# Mutating a minibinder against a Sphingomonas OmpR/PhoB-type domain

The starting design is a 69-residue minibinder modelled against an OmpR/PhoB-type domain-containing protein from Sphingomonas.

Target sequence: MHIATPFTRIEIPRLAVLRRGALTVDFEPLQLWLGRAPLRLSPLEAALMLLLVRRGRATWAEVDQVLRDGASSASIRDVIVYRIRGKFRAVGGADPIETVRGWGLKLRVPPDERDSTSLWIGDRRPFR

Starting binder sequence: SYEDLERFLAVIKEDPEVYAKLRDQGAELNLEKSGTIKVYIDGKVIASGPKNQNQALLAQVKRWFEENQ

Here is the predicted structure of the unmutated complex.
Amino acid sequence: MHIATPFTRIEIPRLAVLRRGALTVDFEPLQLWLGRAPLRLSPLEAALMLLLVRRGRATWAEVDQVLRDGASSASIRDVIVYRIRGKFRAVGGADPIETVRGWGLKLRVPPDERDSTSLWIGDRRPFR
Amino acid sequence: SYEDLERFLAVIKEDPEVYAKLRDQGAELNLEKSGTIKVYIDGKVIASGPKNQNQALLAQVKRWFEENQ
Repeated sequence: MHIATPFTRIEIPRLAVLRRGALTVDFEPLQLWLGRAPLRLSPLEAALMLLLVRRGRATWAEVDQVLRDGASSASIRDVIVYRIRGKFRAVGGADPIETVRGWGLKLRVPPDERDSTSLWIGDRRPFR
Repeated sequence: SYEDLERFLAVIKEDPEVYAKLRDQGAELNLEKSGTIKVYIDGKVIASGPKNQNQALLAQVKRWFEENQ
């Protein structure tokens, strides 16, 4: 079994923060948060969540591309999704992923009141 | 998507003075479902426009700093 580093560094500013509702993504170091609670995601789990936050949805081919960089098989999809769901639940969060049979995954994190995606630019974290 | 915001950020970085001012102020680049990008400083919209008009958005940001200096 081969495990490769699954995450490709995104070229964005050091203080950039992605946000979808209560879910935020810091990049240096890579850390996802639900509200104020850190999500203790493995590298593959974080890579999958980042894909979903960036694109809103991903086909199985796109998902497998992320997981293959981690030397994953198709059976790993279920394990990774299961673990992500458990980690959200552990911090009081709802299931962040919708599985669409025959197609892939969709992000199911509720939006803020603007139903939008945000990128912060600044010297400090904006989202408490 | 976030990729649309990345493209706008790349345009902002072409003007290092504006980029530095945005970093100093703290700014939110927000992409609405409609495809509209809004720039927020202190909760106020300072620029707004379609995601495919990044130069026009940058021009609005520059004008805002000129008017609020």

The binder's first strand pairs with a target strand, with backbone hydrogen bonds from binder A27, L29 and L31 to target I121, L119 and T117, respectively. Helix 1 rests Y2, L5 and L9 around target L119, while its E3 and E6 form salt bridges with target R55 and R54. From helix 2, R23 pairs with target D123.

All structures and binding changes described here come from computation, and none was measured in a laboratory. Each design adds binder mutations to the running best and is compared with it.

## 1. E28W

Binder E28, in strand 1, forms a salt bridge with target R19, hydrogen-bonds to S118 and lies against W120. Predicted binding under E28W is improved, and this design becomes the running best.

The tryptophan spreads across target V17, R19, S118, L119, W120 and P126. Burial of its broad indole ring probably more than repays the lost polar bonds.

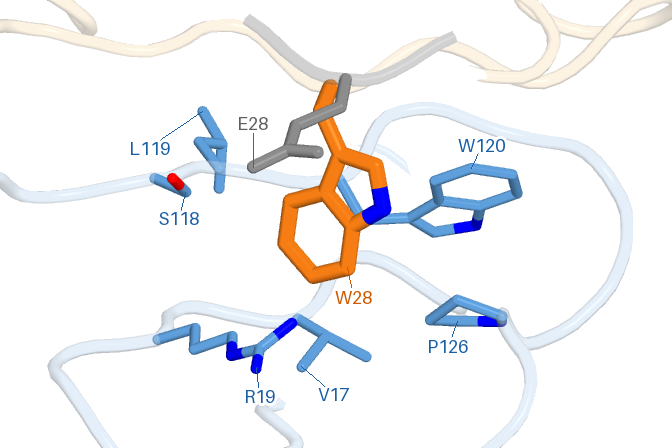
Binder mutation E28W beside target V17, R19, W120 and P126, with the old side chain gray, the new one orange and target residues blue. In every panel, a dashed line is a polar contact in that particular model; the discussion ignores those that don't recur across predictions.

## 2. W28M

Methionine replaces the indole that covers the target patch around R19 and W120. Under W28M, predicted affinity moves sharply downward, so W28 stays.

No reliable pose emerges. Hydrophobicity alone seems insufficient: flexible methionine offers neither tryptophan's flat surface nor the original glutamate's salt bridge.

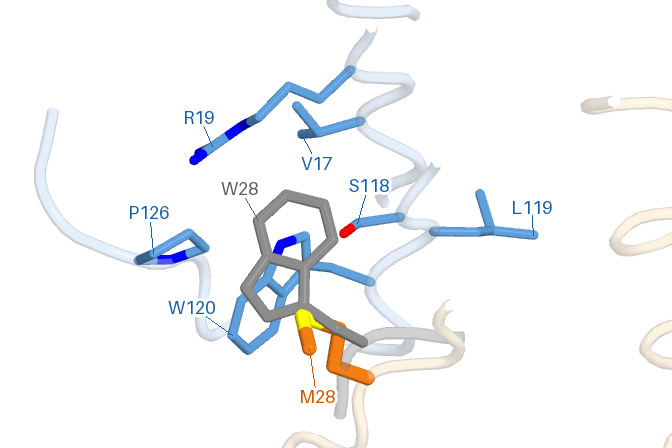
W28M with target V17, R19, W120 and P126.

## 3. E3D, L5Q, D24P and L29P

In helix 1, E3 pairs with target R55 and L5 contacts T117 and S118. D24 in helix 2 grazes target D123, while L29 bonds to the backbone of target L119 and contacts I121. Together, the mutations produce much weaker predicted binding and are discarded.

The binder's placement becomes uncertain. Proline lacks the amide hydrogen used in strand pairing, making L29P a plausible cause, although none of the mutations is isolated.

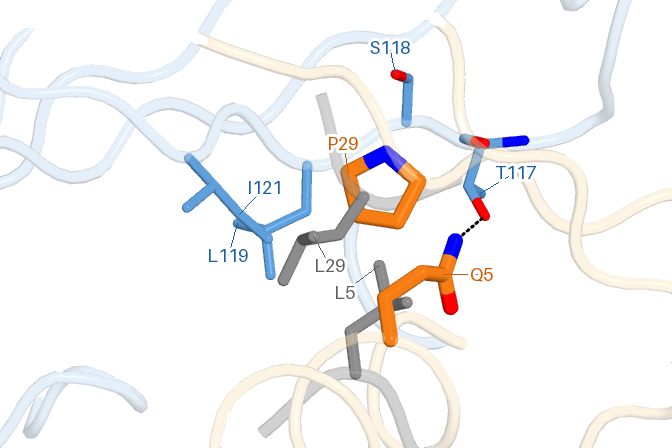
L29P and L5Q with target T117, S118, L119 and I121.

## 4. Y2E and W28E

Binder Y2 lies against target L18, R54 and L119, and W28 covers the patch around W120. With both changed to glutamate, the modelled complex weakens greatly, and the running best stands.

The model finds no dependable arrangement. The starting design docks with E28, so losing the Y2 ring probably adds to the cost of giving up tryptophan.

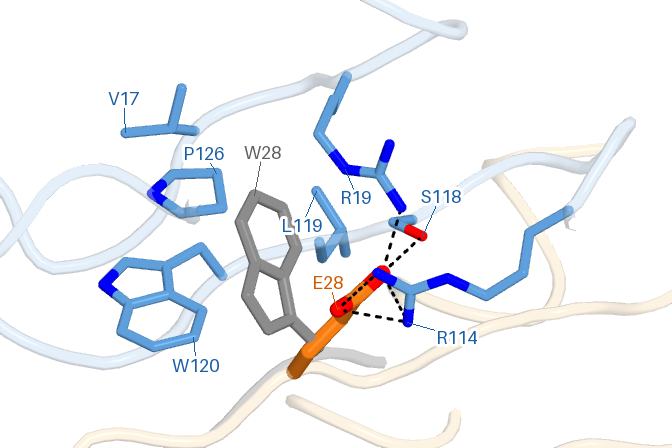
W28E with target V17, R19, W120 and P126.

## 5. E6P, R23E, N30P and E32L

Binder E6 and R23 form salt bridges with target R54 and D123. In strand 1, N30 hydrogen-bonds to target S116 and S118, and E32 brushes D115 and S116. The prediction for this set is a large loss in affinity, and it is dropped.

No pose can be trusted. Prolines may disrupt the helix and strand, and R23E may repel target D123, but these effects cannot be separated.

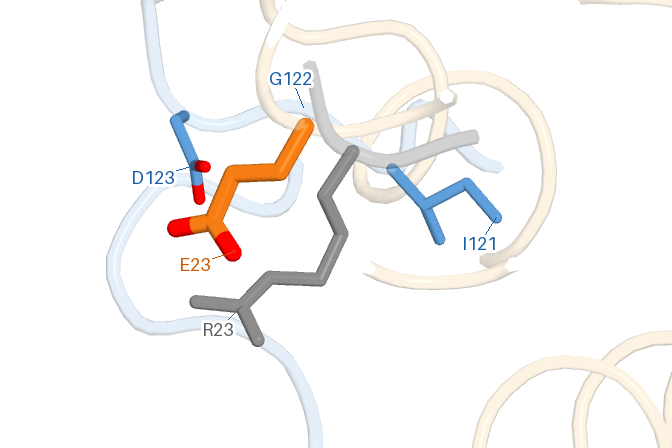
R23E, laid onto the earlier design's pose, with target I121, G122 and D123.

## 6. S1D, K13N, A27G and L29M

Binder S1 skims target R54, and K13 in helix 1 hydrogen-bonds to the backbone of target E11. A27 and L29 pair with target I121 and L119. Predicted binding under these mutations is severely impaired, and the set is rejected.

The docking is unresolved. Glycine could loosen the pairing strand and asparagine may fall short of target E11, though neither is tested alone.

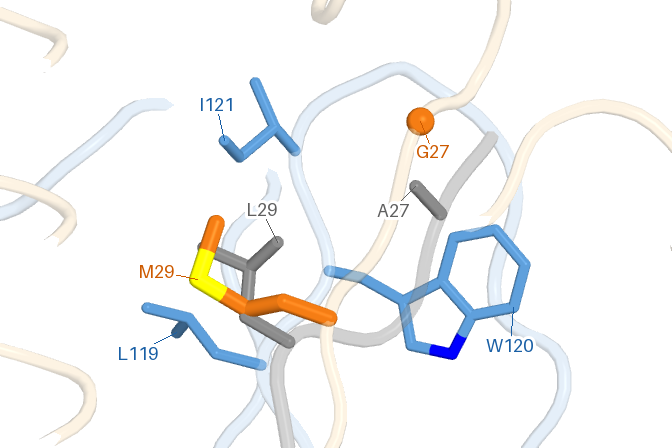
L29M and A27G with target L119, W120 and I121.

## 7. S1D and K38R

The N-terminal S1 makes only glancing contact with target R54, and K38 in strand 2 has no persistent target partner. Under this pair, predicted affinity moves upward, and both enter the running best.

D1 lightly touches target R54 and R55, while R38 still lacks a steady partner. An acid near two arginines could help, but the contacts do not establish which mutation matters. S1D is at least tolerable, suggesting that design 6 suffers from its other changes.

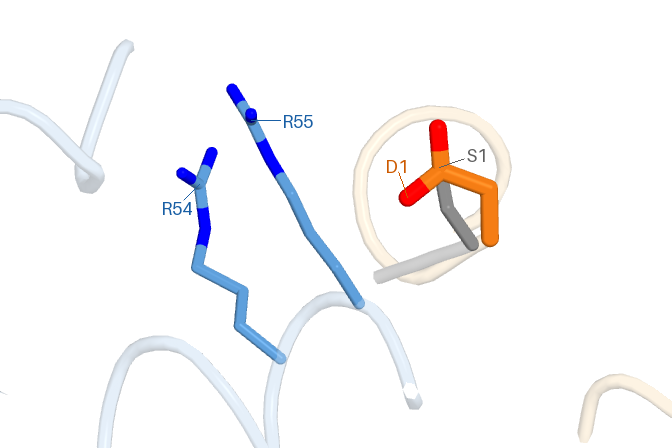
S1D with target R54 and R55.

## 8. G26N

Binder G26 sits in the loop before strand 1, just reaching target W120, G122 and R124. G26N produces far weaker predicted binding, so glycine is retained.

No credible pose remains. The turn may need backbone angles that favor glycine, or it may lack room for a side chain.

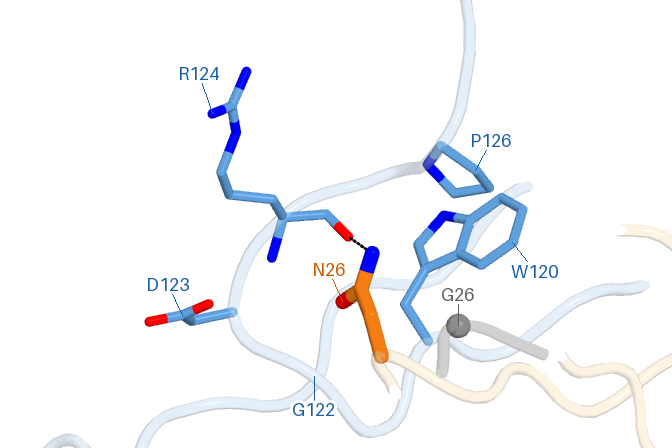
G26N with target W120, G122, D123 and R124.

## 9. A27Y and R38M

Binder A27 bonds through its backbone to target I121, whereas R38 has no lasting target contact. With A27Y and R38M, the modelled complex stays about as strong as before, and neither is carried forward.

Y27 keeps the backbone bond and adds packing against target I121, and M38 stays unengaged. Elsewhere, binder L9, L22 and W28 lose contact with target I12, I121 and V17, respectively, and binder D24 approaches the like-charged target D123. Gains and losses may cancel.

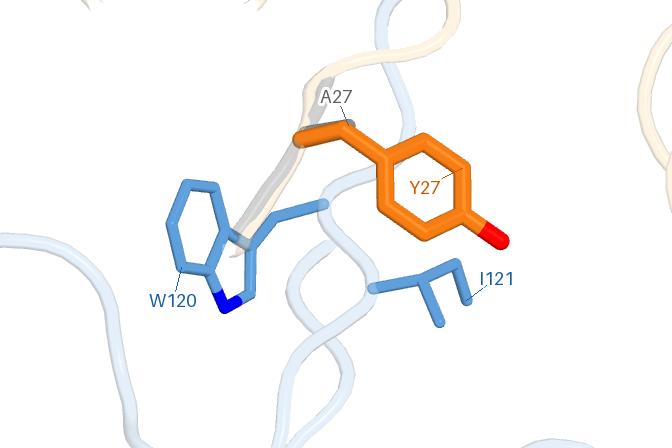
A27Y with target W120 and I121.

## 10. Y19D

Y19, in helix 2, has only marginal contact with target P13. The prediction for Y19D is a large loss in affinity, and tyrosine stays.

The binder has no well-defined placement, which so small a contact does not explain. The ring may support the binder's own fold, and aspartate is also a poor helix former.

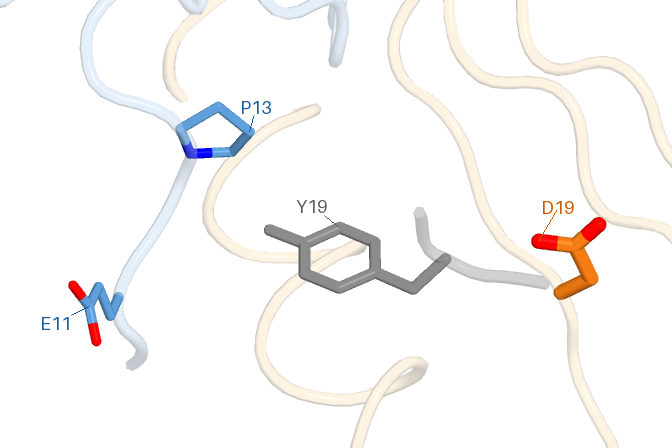
Y19D, laid onto the earlier design's pose, with target E11 and P13.

## 11. A27W and W28Q

Binder A27 pairs with target I121, and W28 covers the surface from target V17 to P126. Predicted binding under this pair is heavily impaired, leaving the running best unchanged.

The model cannot settle on a complex. Adjacent strand side chains point opposite ways, so W27 is unlikely to replace W28. Since position 27 accommodates tyrosine in design 9, W28Q is the likelier cause.

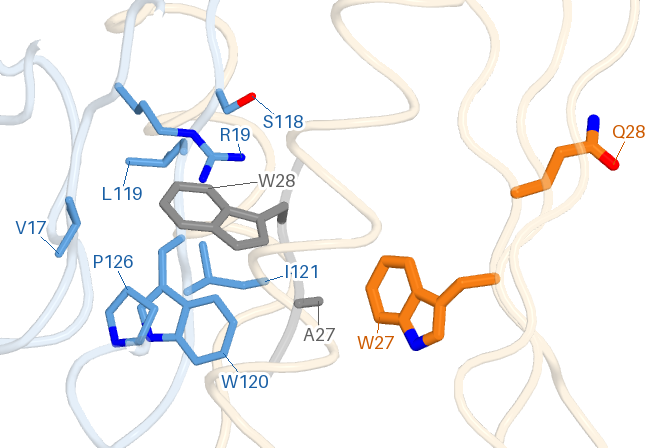
W28Q and A27W, laid onto the earlier design's pose, with target V17, R19, W120, I121 and P126.

## 12. E3F, E32T, V45E and G49A

Binder E3 now forms a salt bridge with target R9, and E32 grazes target D115 and S116. V45 and G49, in strand 3, make no consistent target contact. Under these mutations, predicted affinity moves upward, and all four join the running best.

F3 rests against target F7 and R55, T32 lightly touches target R114 through S116, and E45 and A49 remain unengaged. Binder L31 gains backbone bonding to target S116 as N30 shifts from S116 toward D115, while binder D24 loses a bond to target R124. Aromatic packing and longer strand pairing may both help, but no single mutation can be credited.

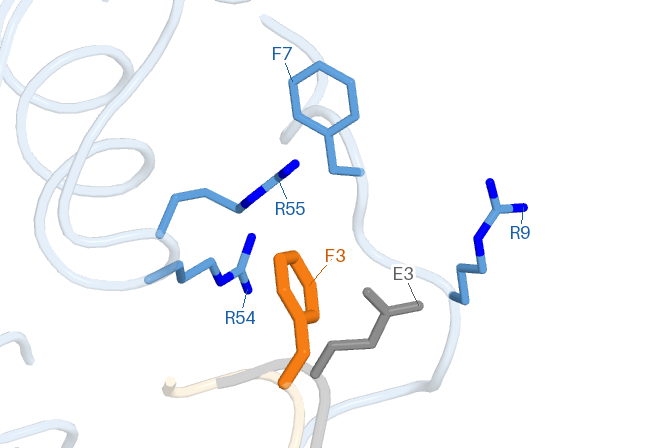
E3F with target F7, R9, R54 and R55.

## 13. G26N

On the updated running best, G26 skirts target W120, I121, G122 and R124. G26N again produces much weaker predicted binding and is set aside.

The pose is again uncertain, suggesting that the gains elsewhere do not relieve the constraint on this turn.

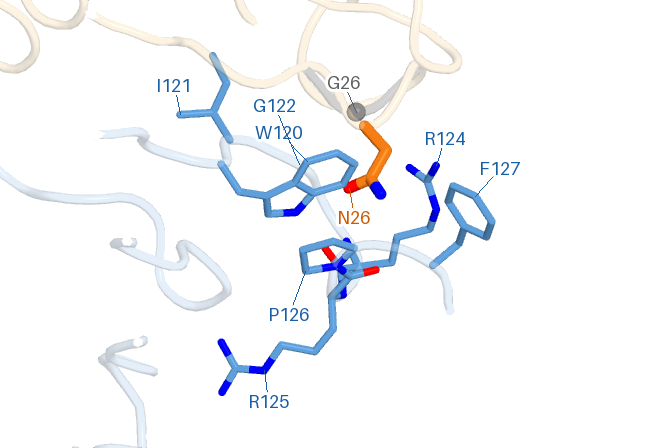
G26N, laid onto the earlier design's pose, with target W120, I121, G122 and R124.

## 14. A10K

A10, in helix 1, sits at the fringe of target I10. Owing to A10K, the modelled complex strengthens, and this becomes the running best.

K10 has no steady target partner, so contacts do not explain the gain. An effect on the binder's helix or overall charge is possible.

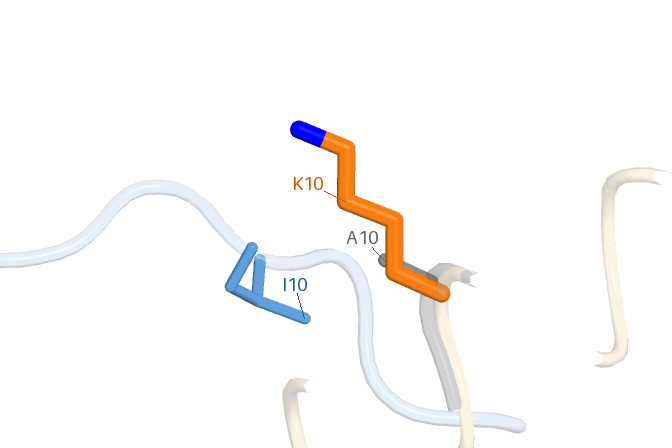
A10K with target I10.

## 15. W28Y

Tyrosine replaces the indole lying across target V17, R19, W120 and P126. The prediction for W28Y is a large loss in affinity, so tryptophan remains.

No convincing pose is found. Aromatic character alone appears inadequate, perhaps because a single ring covers too little of this patch.

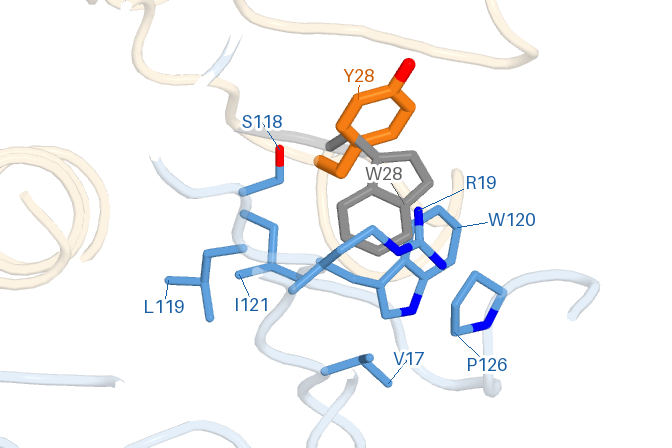
W28Y, laid onto the earlier design's pose, with target V17, R19, W120 and P126.

## 16. L5M, L29E, N30Q and K33R

Binder L5 contacts target T117 through L119, L29 contacts L119 and I121, and N30 hydrogen-bonds to D115 and S118. K33 lies along the target loop from P111 to R114, bonding to its backbone. Predicted binding under these mutations is greatly impaired, and none is kept.

The model offers no secure placement. L29E would put a charge against hydrophobic target residues, but the other changes may also contribute.

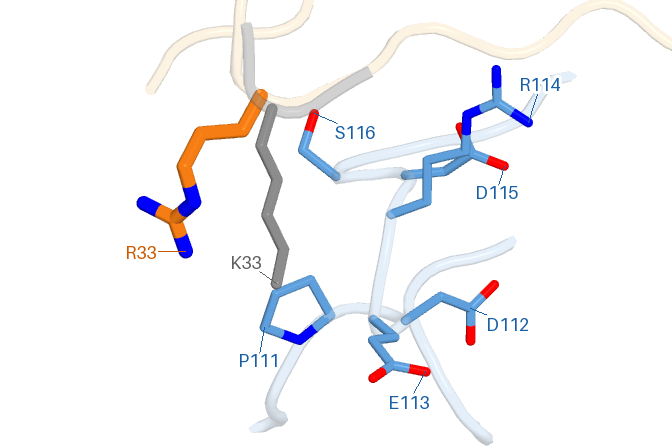
K33R, laid onto the earlier design's pose, with target P111, D112, E113 and R114.

## 17. G26N

With K10 now present, G26 still lightly touches target W120, I121 and G122. Under G26N, predicted affinity moves steeply downward, and glycine stays.

The docking is once more unresolved. The same result in three backgrounds points to a local preference for glycine.

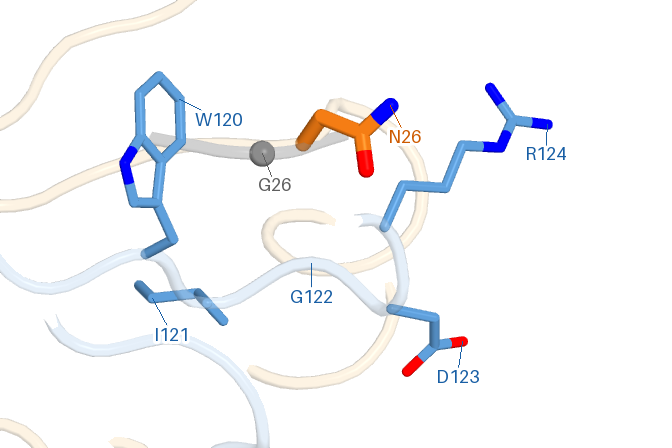
G26N with target W120, I121, G122, D123 and R124.

## What the target wants from a binder

Design 14 is the best overall, carrying S1D, E3F, A10K, E28W, E32T, K38R, V45E and G49A. Its interface is modelled with confidence, and its predicted binding is far better than the start's.

Final binder sequence: DYFDLERFLKVIKEDPEVYAKLRDQGAWLNLTKSGTIRVYIDGKEIASAPKNQNQALLAQVKRWFEENQ

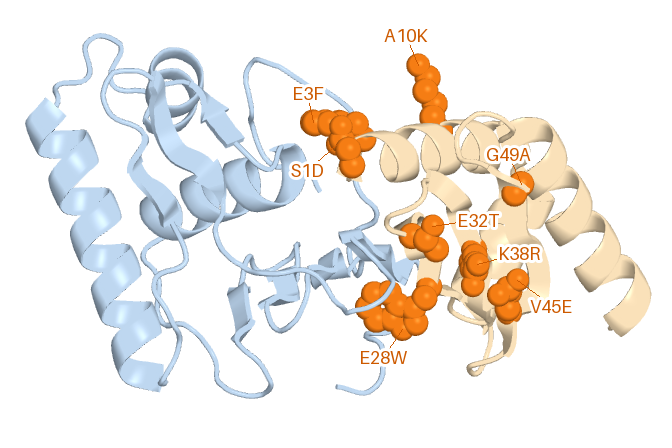
The final complex, with the target pale blue, the binder pale orange and side chains that differ from the start as orange spheres.

The predictions favor a binder strand, spanning positions 27 to 31, that pairs with target S116 through I121. They favor tryptophan at 28 over the patch around target R19 and W120, glycine at 26 and tyrosine at 19, each supported by single mutations.

Other preferences rest on modelled contacts and combined mutations. Binder L5, L22 and L29 supply hydrophobic packing around target L119 and I121, while aromatic Y2 and F3 lie against target R54 and R55. An acid at 6 pairs with target R54, and a base at 23 with target D123. N30 and K33 provide hydrogen bonds along target D112 through S118. Lysine is favored at 10, for unclear reasons.

The predictions argue against smaller replacements for W28, asparagine at 26 and aspartate at 19. Less directly, they disfavor prolines in the contacting helices or strand, and acids at positions 2, 23 and 29.